Shaping an antibody Fv against a Deinococcus spore coat protein U/FanG domain

A leucine sits in a loop of the target, flanked by an arginine and a threonine, and the starting antibody gathers around it. The target is a spore coat protein U/FanG domain-containing protein from Deinococcus, possibly just one domain of it. All structures and binding effects described here are computed predictions, not measurements.

Target: MGTGGGTPVPLTSARHFLPWRRGLTLVAATLVVSTLGGGAQAAVTCLLSASPLSFGAYDATRLTPTAASAPISVSCRATSLLDALTVPFQVSLGPGQGGSYAAQAMLGSPSGRLNYGLFTPLGARWGDGSDGTSTVGGAVLLPALLGSLGTTLLTVNGVIPAGQRPFAGTYSDAVTITVEF

Starting Fv: VH: EVQLVESGGALVQPGRSLRLSCAASGFNFKNAGMHWVRQAPGKGLEWVSGITQGGHYTGYADSVKGRFTISRDNAKNSLYLQVNSLRAEDTALYYCVKVNFDATSPDYFSPDSVYWGQGTLVTVSS VL: DIVMTQFPLSLPVTPGEPASISCRSSQSHLESNGITVRDWYLQKPGQSPQLLIYLVSNRASGVPDRFSGSGSGTDFTLKISRVEAEDVGVYYCMQMHQHLTFGQGTRLEIK

Computed backbone of the complex, before any changes:
Amino acid sequence: MGTGGGTPVPLTSARHFLPWRRGLTLVAATLVVSTLGGGAQAAVTCLLSASPLSFGAYDATRLTPTAASAPISVSCRATSLLDALTVPFQVSLGPGQGGSYAAQAMLGSPSGRLNYGLFTPLGARWGDGSDGTSTVGGAVLLPALLGSLGTTLLTVNGVIPAGQRPFAGTYSDAVTITVEF
Amino acid sequence: EVQLVESGGALVQPGRSLRLSCAASGFNFKNAGMHWVRQAPGKGLEWVSGITQGGHYTGYADSVKGRFTISRDNAKNSLYLQVNSLRAEDTALYYCVKVNFDATSPDYFSPDSVYWGQGTLVTVSS
Amino acid sequence: DIVMTQFPLSLPVTPGEPASISCRSSQSHLESNGITVRDWYLQKPGQSPQLLIYLVSNRASGVPDRFSGSGSGTDFTLKISRVEAEDVGVYYCMQMHQHLTFGQGTRLEIK
């Protein structure tokens, strides 16, 4: 009854639907891998870094989702002479400041929320392996040179579902990235 | 297990109206955006209309704007397209299309995120 | 409004030979919302469109590895490394922005 009114409300003014930048603030975790070889002592230092994921403006009248992507990089450096190495890793994402993968949301200033999700390149929900989420595995290849450097890029895909009606404002969330070697 | 079953297509004279329906099952209908896409005989795919999960926003292709009305009933898991003032160029197979990018779904970017029904045929002939 | 342009529109291929289909979006702003969902569909005669490739390069379940997708910016491409008789049909690219937008279709036929 009265549902599916179909017609956008007159309050779809820029003030209600002009979302600002969306940023995911990531905390880099630095892990030191001190040995990787059978019988040889190898020092490998790895660094995780990530760019903020920004969706830009959210257009509430859009009939399809709003998507954006950002890289996560895993860089490793050999600190001793080694043959070429492959450094495996697993990357997990936390649920964000709301604490739940099922209800991930960016929070608005001064108020409001905007639901979103983070996904692997294959479209699975990216998390820590709990609640139906997946982690992402990969490897860094180190050439056989003293001080060699390898970098593997991963893509995180972010999506904001269509049909939300947030108050105008800036929306953000902070998501912890954890890499395990 | 996603199923979209369209109905309501018929042979009608120009100027008449039809109501197309799509019954959905196997997914959380209220969390999916829904669309109608048509294909005239021997022609390509044409987006016709779309509606957001809560029904707050709708959109129409220019060729049907003012004549077609999309609606949904989330309690009945059903999508509708009221097609009025039908013209010969509206003759097509009309597909119900699910676009489910629910952030709570573990399969958000999976093959099931965009799913098509079998279509219902509308023929407009004098 | 976004226009999707496919090339070629007709593609006769000898069995066992490769095939390539291109799609270009008229959208020039990759930083604007809605760029990342780019799919390829195959419509075999008498059937509904079937998903082949989603998110530019991912094969849908059951799609043979002779199909591959690639692309960036406004351009993306479907390749078939060796065409088989079962690949006959019309291939559509699709992009999401304000709504669903389809290319014109490429009819692949066996010579």
């Amino acid at each position: 009854m009265g549902t599916g009114g179909g017609t956008p409300v007159p309050l779809t003014s820029a003030r209600h639907f002009l979302p600002w930048r969306r940023g995911l603030t990531l905390v880099a975790a630095t892990l030191v891998v001190s040995t990787l070889g059978g019988g040889a002592q190898a020092a490998v230092t790895c660094l995780l870094s990530a760019s903020p994921l920004s969706f830009g403006a959210y257009d509430a009248t859009r009939l399809t989702p709003t998507a954006a992507s950002a890289p996560i990089s895993v860089s490793c450096r050999a600190t001793s002479l080694l043959d070429a190495l492959t450094v495996p890793f697993q990357v997990s994402l936390g649920p964000g400041q709301g604490g739940s993968y099922a209800a991930q949301a960016m929070l608005g200033s001064p108020s409001g929320r905007l639901n979103y999700g983070l996904f692997t390149p294959l479209g699975a929900r990216w998390g820590d392996g709990s609640d139906g989420t997946s982690t992402v595995g990969g490897a860094v290849l180190l050439p056989a040179l003293l001080g060699s450097l390898g970098t593997t890029l991963l893509t995180v895909n972010g999506v904001i579902p269509a049909g939300q009606r947030p108050f105008a404002g800036t929306y953000s969330d902070a998501v912890t990235i954890t890499v395990e070697f | 297990e996603v199923q979209l079953v369209e109905s309501g297509g018929a042979l009608v004279q120009p100027g008449r109206s039809l109501r197309l329906s799509c019954a959905a099952s196997g997914f959380n209908f209220k969390n999916a955006g829904m669309h109608w896409v048509r294909q005239a005989p021997g022609k390509g795919l044409e987006w016709v209309s779309g509606i957001t999960q809560g029904g707050h926003y709708t959109g129409y292709a220019d060729s049907v704007k003012g004549r077609f009305t999309i609606s949904r009933d989330n309690a009945k898991n059903s999508l509708y397209l009221q097609v009025n003032s039908l013209r010969a160029e509206d003759t097509a197979l009309y597909y119900c299309v699910k676009v489910n990018f629910d952030a709570t779904s573990p399969d958000y970017f999976s093959p099931d995120s965009v799913y098509w029904g079998q279509g219902t045929l509308v023929t407009v002939s004098s | 409004d976004i226009v999707m342009t496919q090339f070629p529109l007709s593609l006769p291929v000898t069995p066992g030979e490769p095939a390539s289909i291109s799609c270009r979006s008229s959208q020039s702003h990759l930083e604007s919302n809605g760029i990342t969902v780019r799919d390829w569909y195959l419509q075999k005669p008498g059937q509904s469109p079937q998903l082949l490739i989603y998110l530019v390069s991912n094969r849908a379940s059951g799609v043979p590895d002779r199909f591959s997708g690639s692309g960036s910016g406004t351009d993306f491409t479907l390749k078939i490394s060796r065409v088989e008789a079962e690949d006959v049909g019309v291939y559509y690219c699709m992009q999401m922005h304000q709504h669903l937008t389809f290319g014109q279709g490429t009819r692949l036929e066996i010579k």

Heavy-chain residues carry the prefix H:, light-chain residues L:, and target residues none. Numbering is sequential along each chain and follows no antibody scheme. The leucine is L63, and H:H35, H:W47 and H:T52 pack against it. CDR-L3 hydrogen-bonds to the same loop, while CDR-H3 reaches across to F119, V159 and R125. Each round mutates the reference, the best design so far.

Round 1 makes L:M96G and L:Q98P in CDR-L3. The methionine packs against T64; the glutamine hydrogen-bonds to D59 and, backbone to backbone, to L63. Predicted affinity falls, and the variant cannot be placed with confidence. Proline lacks both a backbone NH and the glutamine's amide, a plausible cost, but the two mutations are not separated here.

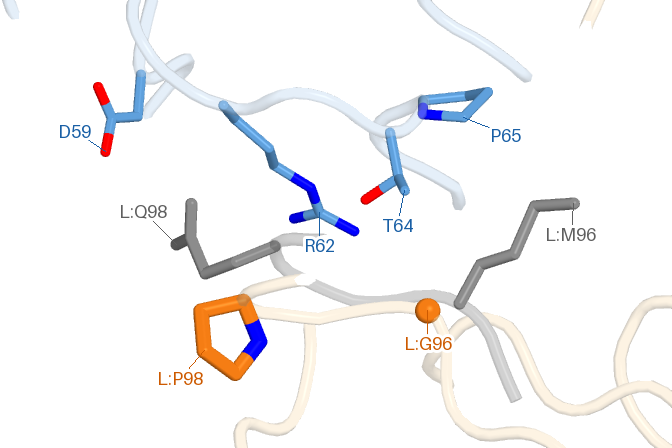
L:Q98P and L:M96G near D59, R62, T64 and P65, with old side chains gray, new ones orange and target residues blue. Each close-up shows one of several predicted models, with close polar atoms joined by dashes; the text counts only contacts that most of the models share.

Round 2 changes CDR-H2 with H:G50P, H:I51P, H:T52S and H:Y57N. The first two positions graze L63, H:T52 packs on L63 and G163, and H:Y57 lies against A60, T61 and R165. Predicted binding is greatly reduced, with no reliable pose. Consecutive prolines may distort the strand leading into the loop, and asparagine offers less surface than tyrosine.

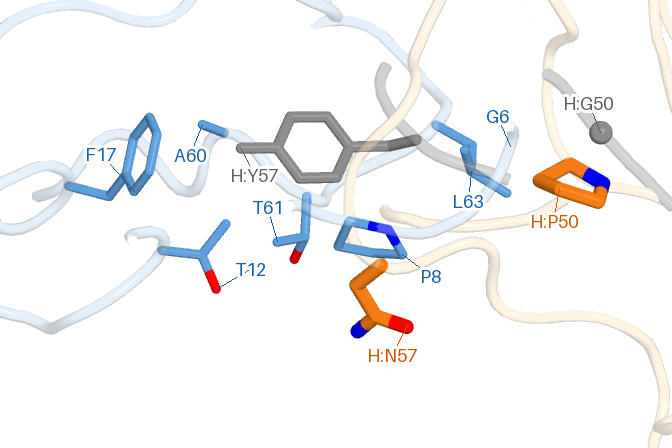
H:Y57N and H:G50P with A60, T61 and L63.

Round 3 pairs H:S110Q with L:H97E. The serine has no lasting contact, while the histidine's backbone hydrogen-bonds to R62 and T64. The pair is predicted to weaken binding, and the pose is uncertain. Glutamate near an arginine looks attractive, but the existing bonds use the main chain, and the contacts do not explain the loss.

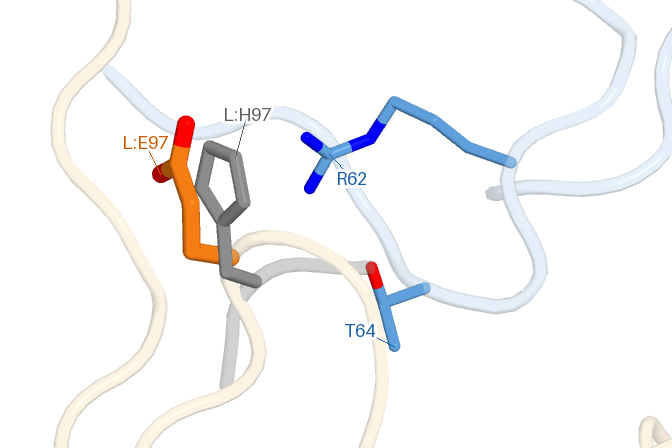
L:H97E beside R62 and T64.

Round 4 introduces H:T58P, H:G59S, H:F101W and H:P106L. Positions H:58 and H:59 only brush L63, H:F101 packs on P65, and H:P106 shares a backbone hydrogen bond with R125. Predicted affinity falls, without a dependable pose. Moving prolines into and out of loops may change their shape, and tryptophan may be too large beside P65.

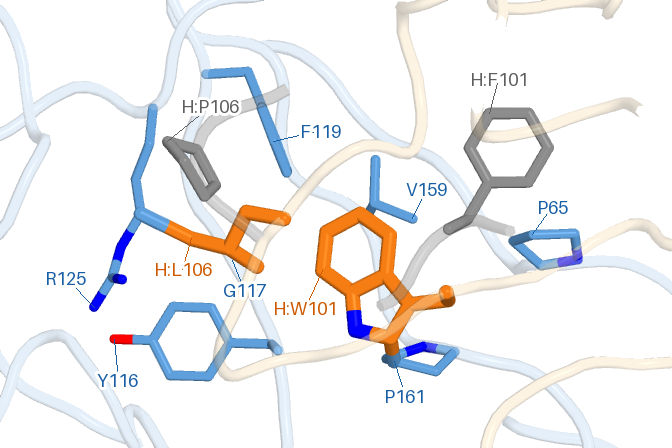
H:F101W and H:P106L with P65, F119, R125 and V159.

Round 5 combines H:G50F, H:F101K, L:N33Q and L:L100M. H:F101 rests on P65; the others lightly touch L63 (H:G50), F55 and G56 (L:N33), and T64 (L:L100). Predicted affinity falls sharply, and no trustworthy complex emerges. A ring in place of glycine could crowd L63, and lysine brings charge to a nonpolar contact.

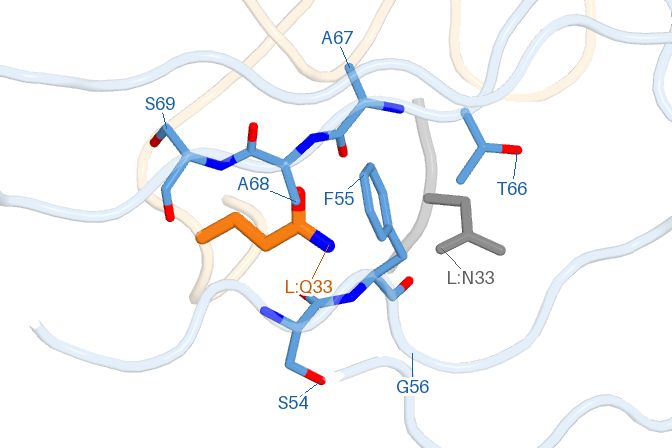
L:N33Q near F55, G56 and A67.

Round 6 tests L:M96I alone, replacing the methionine that packs on T64. Predicted binding is reduced, and the placement is doubtful. Both side chains are hydrophobic, so shape is the likelier cause: isoleucine branches next to the backbone, where CDR-L3 runs close to the target.

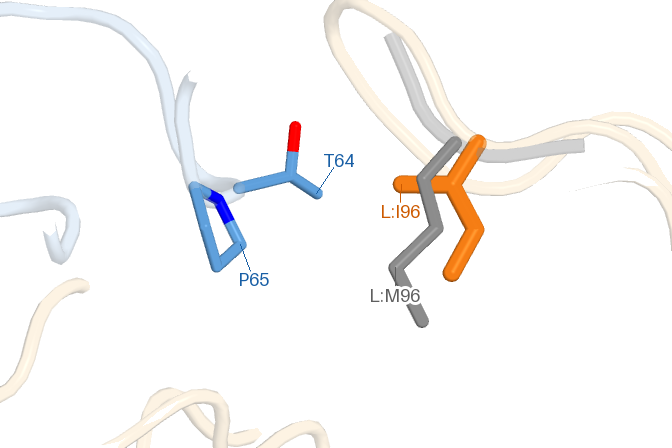
L:M96I beside T64 and P65.

Round 7 makes H:T52I and H:F109S. The threonine touches L63 and G163; the phenylalanine packs on F119, G123 and V159 and has a backbone bond to G123. Predicted binding is essentially unchanged, and the starting design remains the reference. Isoleucine keeps the threonine's partners, while serine makes no stable contact. The H:P106 bond to R125 goes, as does packing of H:Y57 on R165 and H:Y108 on V159. However, H:F101 now reaches V159 and L:L55 reaches N157, which may compensate.

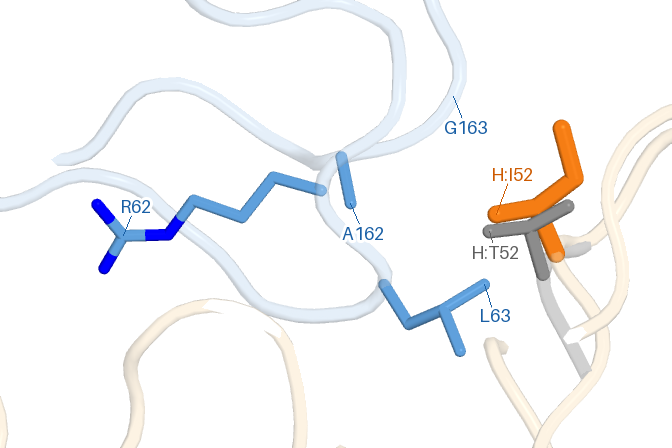
H:T52I with R62, L63, A162 and G163.

Round 8 makes L:I35L in CDR-L1, where the isoleucine has no consistent contact with the target. Predicted affinity rises, and the variant becomes the reference. The leucine packs on the strand residues A67, A68 and S69, and on N157. The two side chains are isomers, but leucine branches one carbon farther out, which probably lets it settle on this surface of small residues.

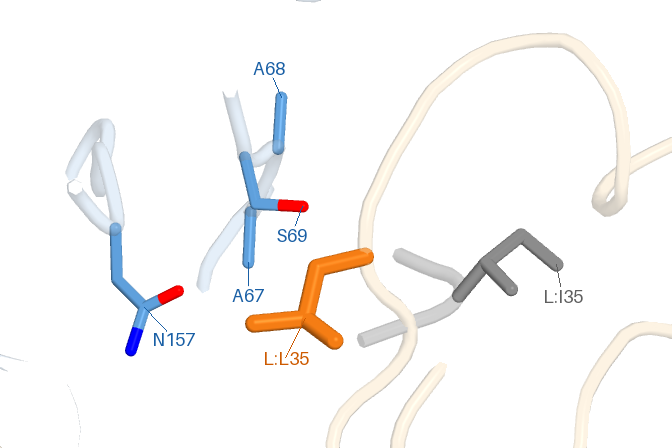
L:I35L with A67, A68, S69 and N157.

Round 9 adds H:H35I, H:T52Q, H:P106H and H:F109I. H:H35 and H:T52 both pack on L63, H:P106 bonds to the R125 backbone, and H:F109 now lies on G123 and V159. The set is predicted to weaken binding greatly, and it yields no credible pose. Changing two neighbors of L63 together may spoil its pocket, although the CDR-H3 mutations could also contribute.

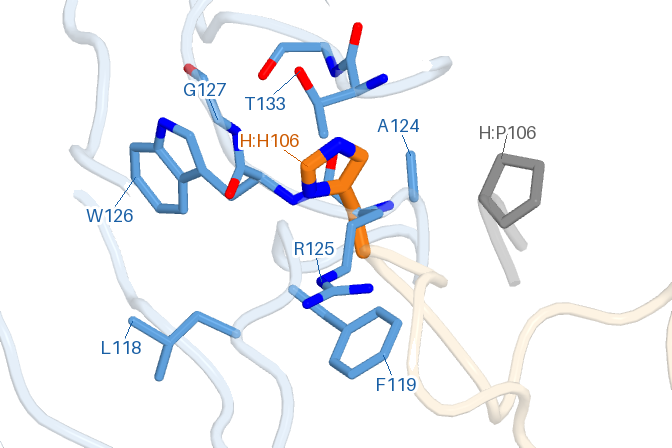
H:P106H near F119, A124 and R125.

Round 10 tries H:Y57M and L:Q98D. In this reference the tyrosine packs on A60 and T61, and the glutamine has its backbone bond to L63. Predicted affinity falls. Aspartate keeps that bond, but methionine touches only T61, and H:Y108 loses contact with P65. A flat ring may cover this loop better than a flexible chain, and the new negative charge may be unwelcome near D59.

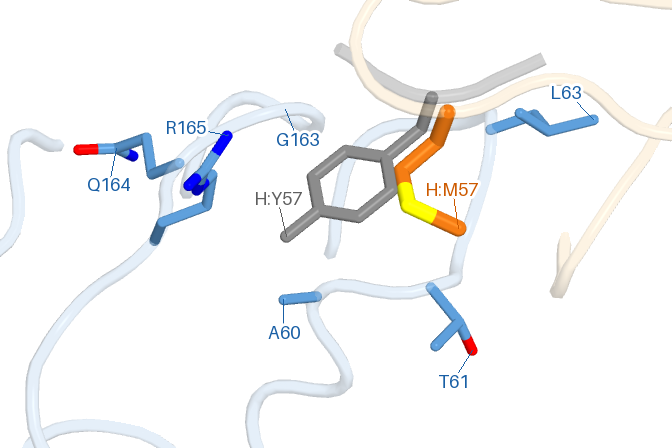
H:Y57M with A60, T61, L63 and R165.

Round 11 brings H:G50K, H:F101L, H:A103R and L:L55I. H:G50 skims L63, H:F101 packs on T64, P65 and A162, H:A103 lies against Y116 and P161, and L:L55 grazes P121 and N157. Predicted binding is much reduced, and the pose is unresolved. Long, charged side chains may not fit where glycine and alanine sit. Proline, phenylalanine and lysine at H:50 have each accompanied a large predicted loss, though never alone.

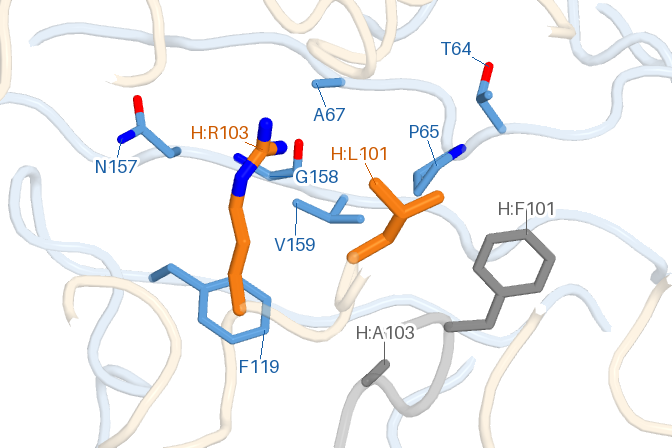
H:A103R and H:F101L with T64, P65, F119 and V159.

Round 12 makes H:G59E, H:F101Y, H:T104Y and H:Y108F. The glycine is at the edge of L63, H:F101 meets T64, P65 and A162, H:T104 touches A102, and H:Y108 packs on P65, F119 and V159. Predicted affinity falls steeply, with no convincing placement. The aromatic exchanges only add or remove a hydroxyl, so the added bulk at H:59 or H:104 is an obvious suspect, but this remains a guess.

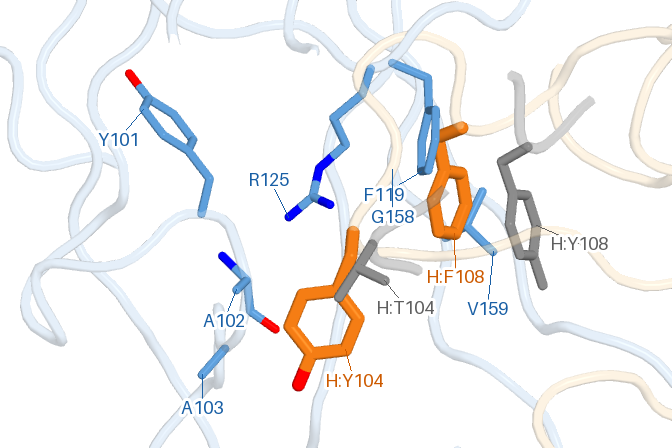
H:T104Y and H:Y108F with A102, F119, R125 and V159.

Round 13 combines H:V99D, H:P106A, H:D107T and L:M96E. The valine packs on P65, the proline bonds to the R125 backbone, the aspartate brushes G123, and the methionine packs on T64. Predicted binding is strongly reduced, and the complex is again uncertain. Two nonpolar contacts are handed to carboxylates, which are costly to strip of water without a charged partner.

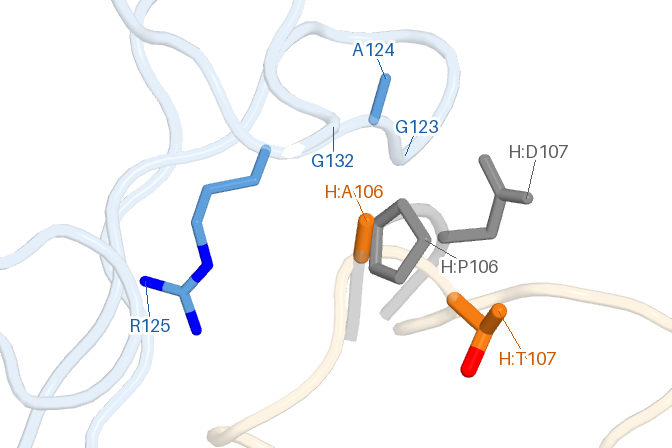
H:P106A and H:D107T near G123, A124 and R125.

Round 14 pairs H:F101H with H:T104K. The phenylalanine contacts T64, P65 and A162, and the threonine contacts A102. Predicted binding is improved, and both mutations pass into the reference. Histidine keeps P65 and A162 but gives up T64. Lysine keeps A102, packs along R125 and bonds to it through the backbone. The added contacts suggest that lysine helps, through packing and main-chain geometry since the charges are alike, but neither mutation is tested alone.

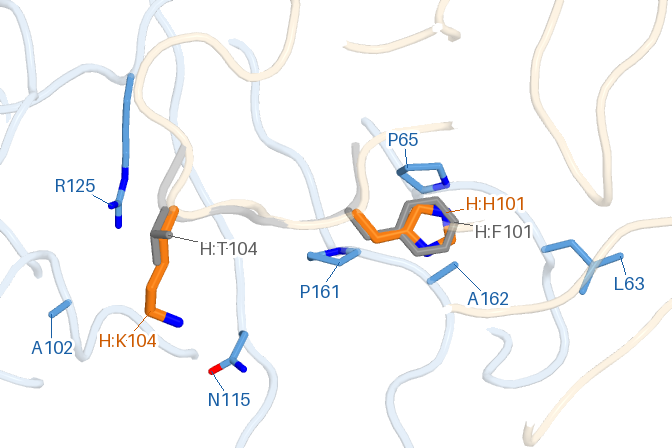
H:F101H and H:T104K with P65, A102, R125 and A162.

Round 15 makes H:S105T, at a serine in slight contact with F119 and R125. The extra methyl group is predicted to weaken binding. Threonine only grazes R125. The H:P106 bond to R125 disappears, as does packing of H:F109 on G123 and L:L35 on N157. H:F109 meets N157 instead, and L:E31 gains a salt bridge to R62, evidently without making up the difference. A branched side chain here may shift CDR-H3 enough to disturb its neighbors.

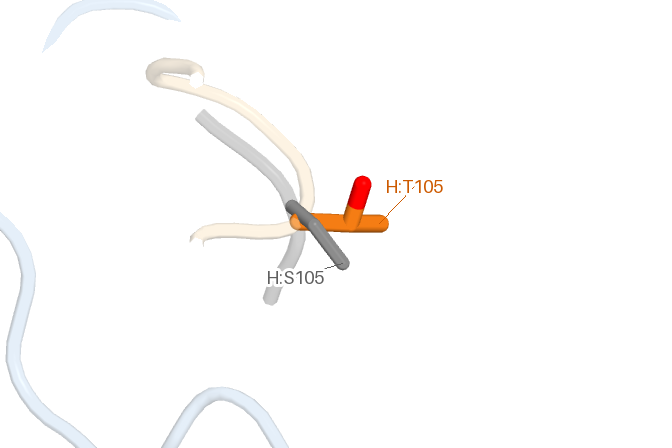
H:S105T, with no target residue close enough to be drawn.

Round 16 introduces H:G33V, H:H101F, L:N58I and L:M96G. The glycine has no regular contact, the histidine packs on P65 and A162, and the asparagine bonds to the P121 backbone. The methionine packs on T64 and bonds to R62 through its backbone. Predicted affinity rises, and the variant becomes the reference.

The pose shifts. H:V33 packs on L63 and A162, the restored H:F101 spans P65, F119 and V159, L:I58 lies on G123, and the L:G96 backbone bonds to R62 and T64. H:Q53 gains G163, and H:A103 and H:Y108 engage N115. In exchange, H:T52 leaves L63, H:A103 leaves Y116 and H:K104 leaves A102. More nonpolar packing and a closer CDR-L3 may explain the gain, though no mutation can claim it alone. L:M96G also appears in round 1, so its effect may depend on its companions, or the proline may have caused that loss.

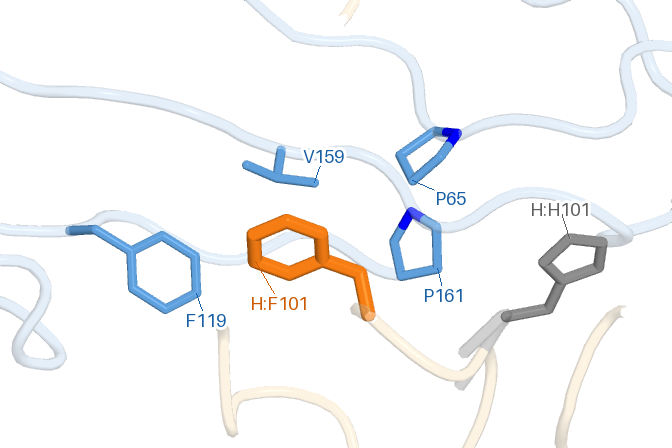
H:H101F with P65, F119, V159 and P161.

This design is the best overall, with a confidently modelled interface and predicted binding far better than at the start. It carries H:G33V, H:T104K, L:I35L, L:N58I and L:M96G.

Final Fv: VH: EVQLVESGGALVQPGRSLRLSCAASGFNFKNAVMHWVRQAPGKGLEWVSGITQGGHYTGYADSVKGRFTISRDNAKNSLYLQVNSLRAEDTALYYCVKVNFDAKSPDYFSPDSVYWGQGTLVTVSS VL: DIVMTQFPLSLPVTPGEPASISCRSSQSHLESNGLTVRDWYLQKPGQSPQLLIYLVSIRASGVPDRFSGSGSGTDFTLKISRVEAEDVGVYYCMQGHQHLTFGQGTRLEIK

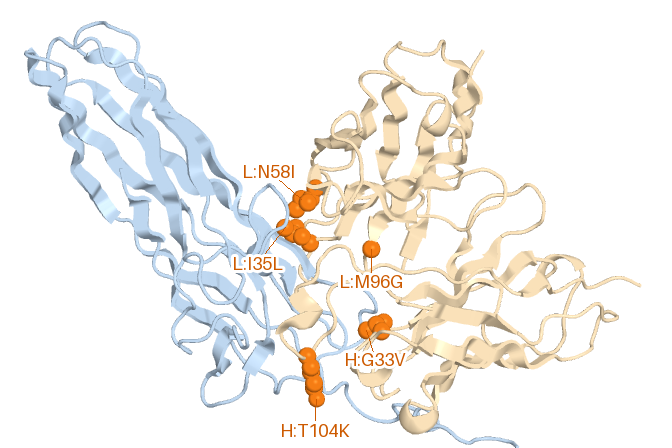
The final complex, with the target pale blue, the Fv pale orange and side chains that differ from the start as orange spheres.

For this target, the predictions favor enclosing L63 with H:V33, H:H35 and H:W47, while H:Y57 lays a ring across A60, T61 and R165. H:Q53 and H:H56 supply hydrogen bonds to A162 and R165. CDR-L3 grips R62, L63 and T64 through its backbone, with glycine at L:96 in the best design and glutamine at L:98 reaching D59. The nonpolar patch of P65, F119 and V159 suits a ring at H:101, phenylalanine in the final pose. H:F109 also covers F119, although an earlier design tolerates serine there alongside H:T52I. Leucine at L:35, against A67 and A68, is the only predicted gain traced to a single mutation.

The predictions argue most directly against early-branching side chains at L:96 and H:105. With less certainty, because these mutations come in groups, they disfavor replacing H:G50 or H:P106, adding prolines to CDR-H2 or CDR-L3, and putting charges on the nonpolar contacts around L63 and P65.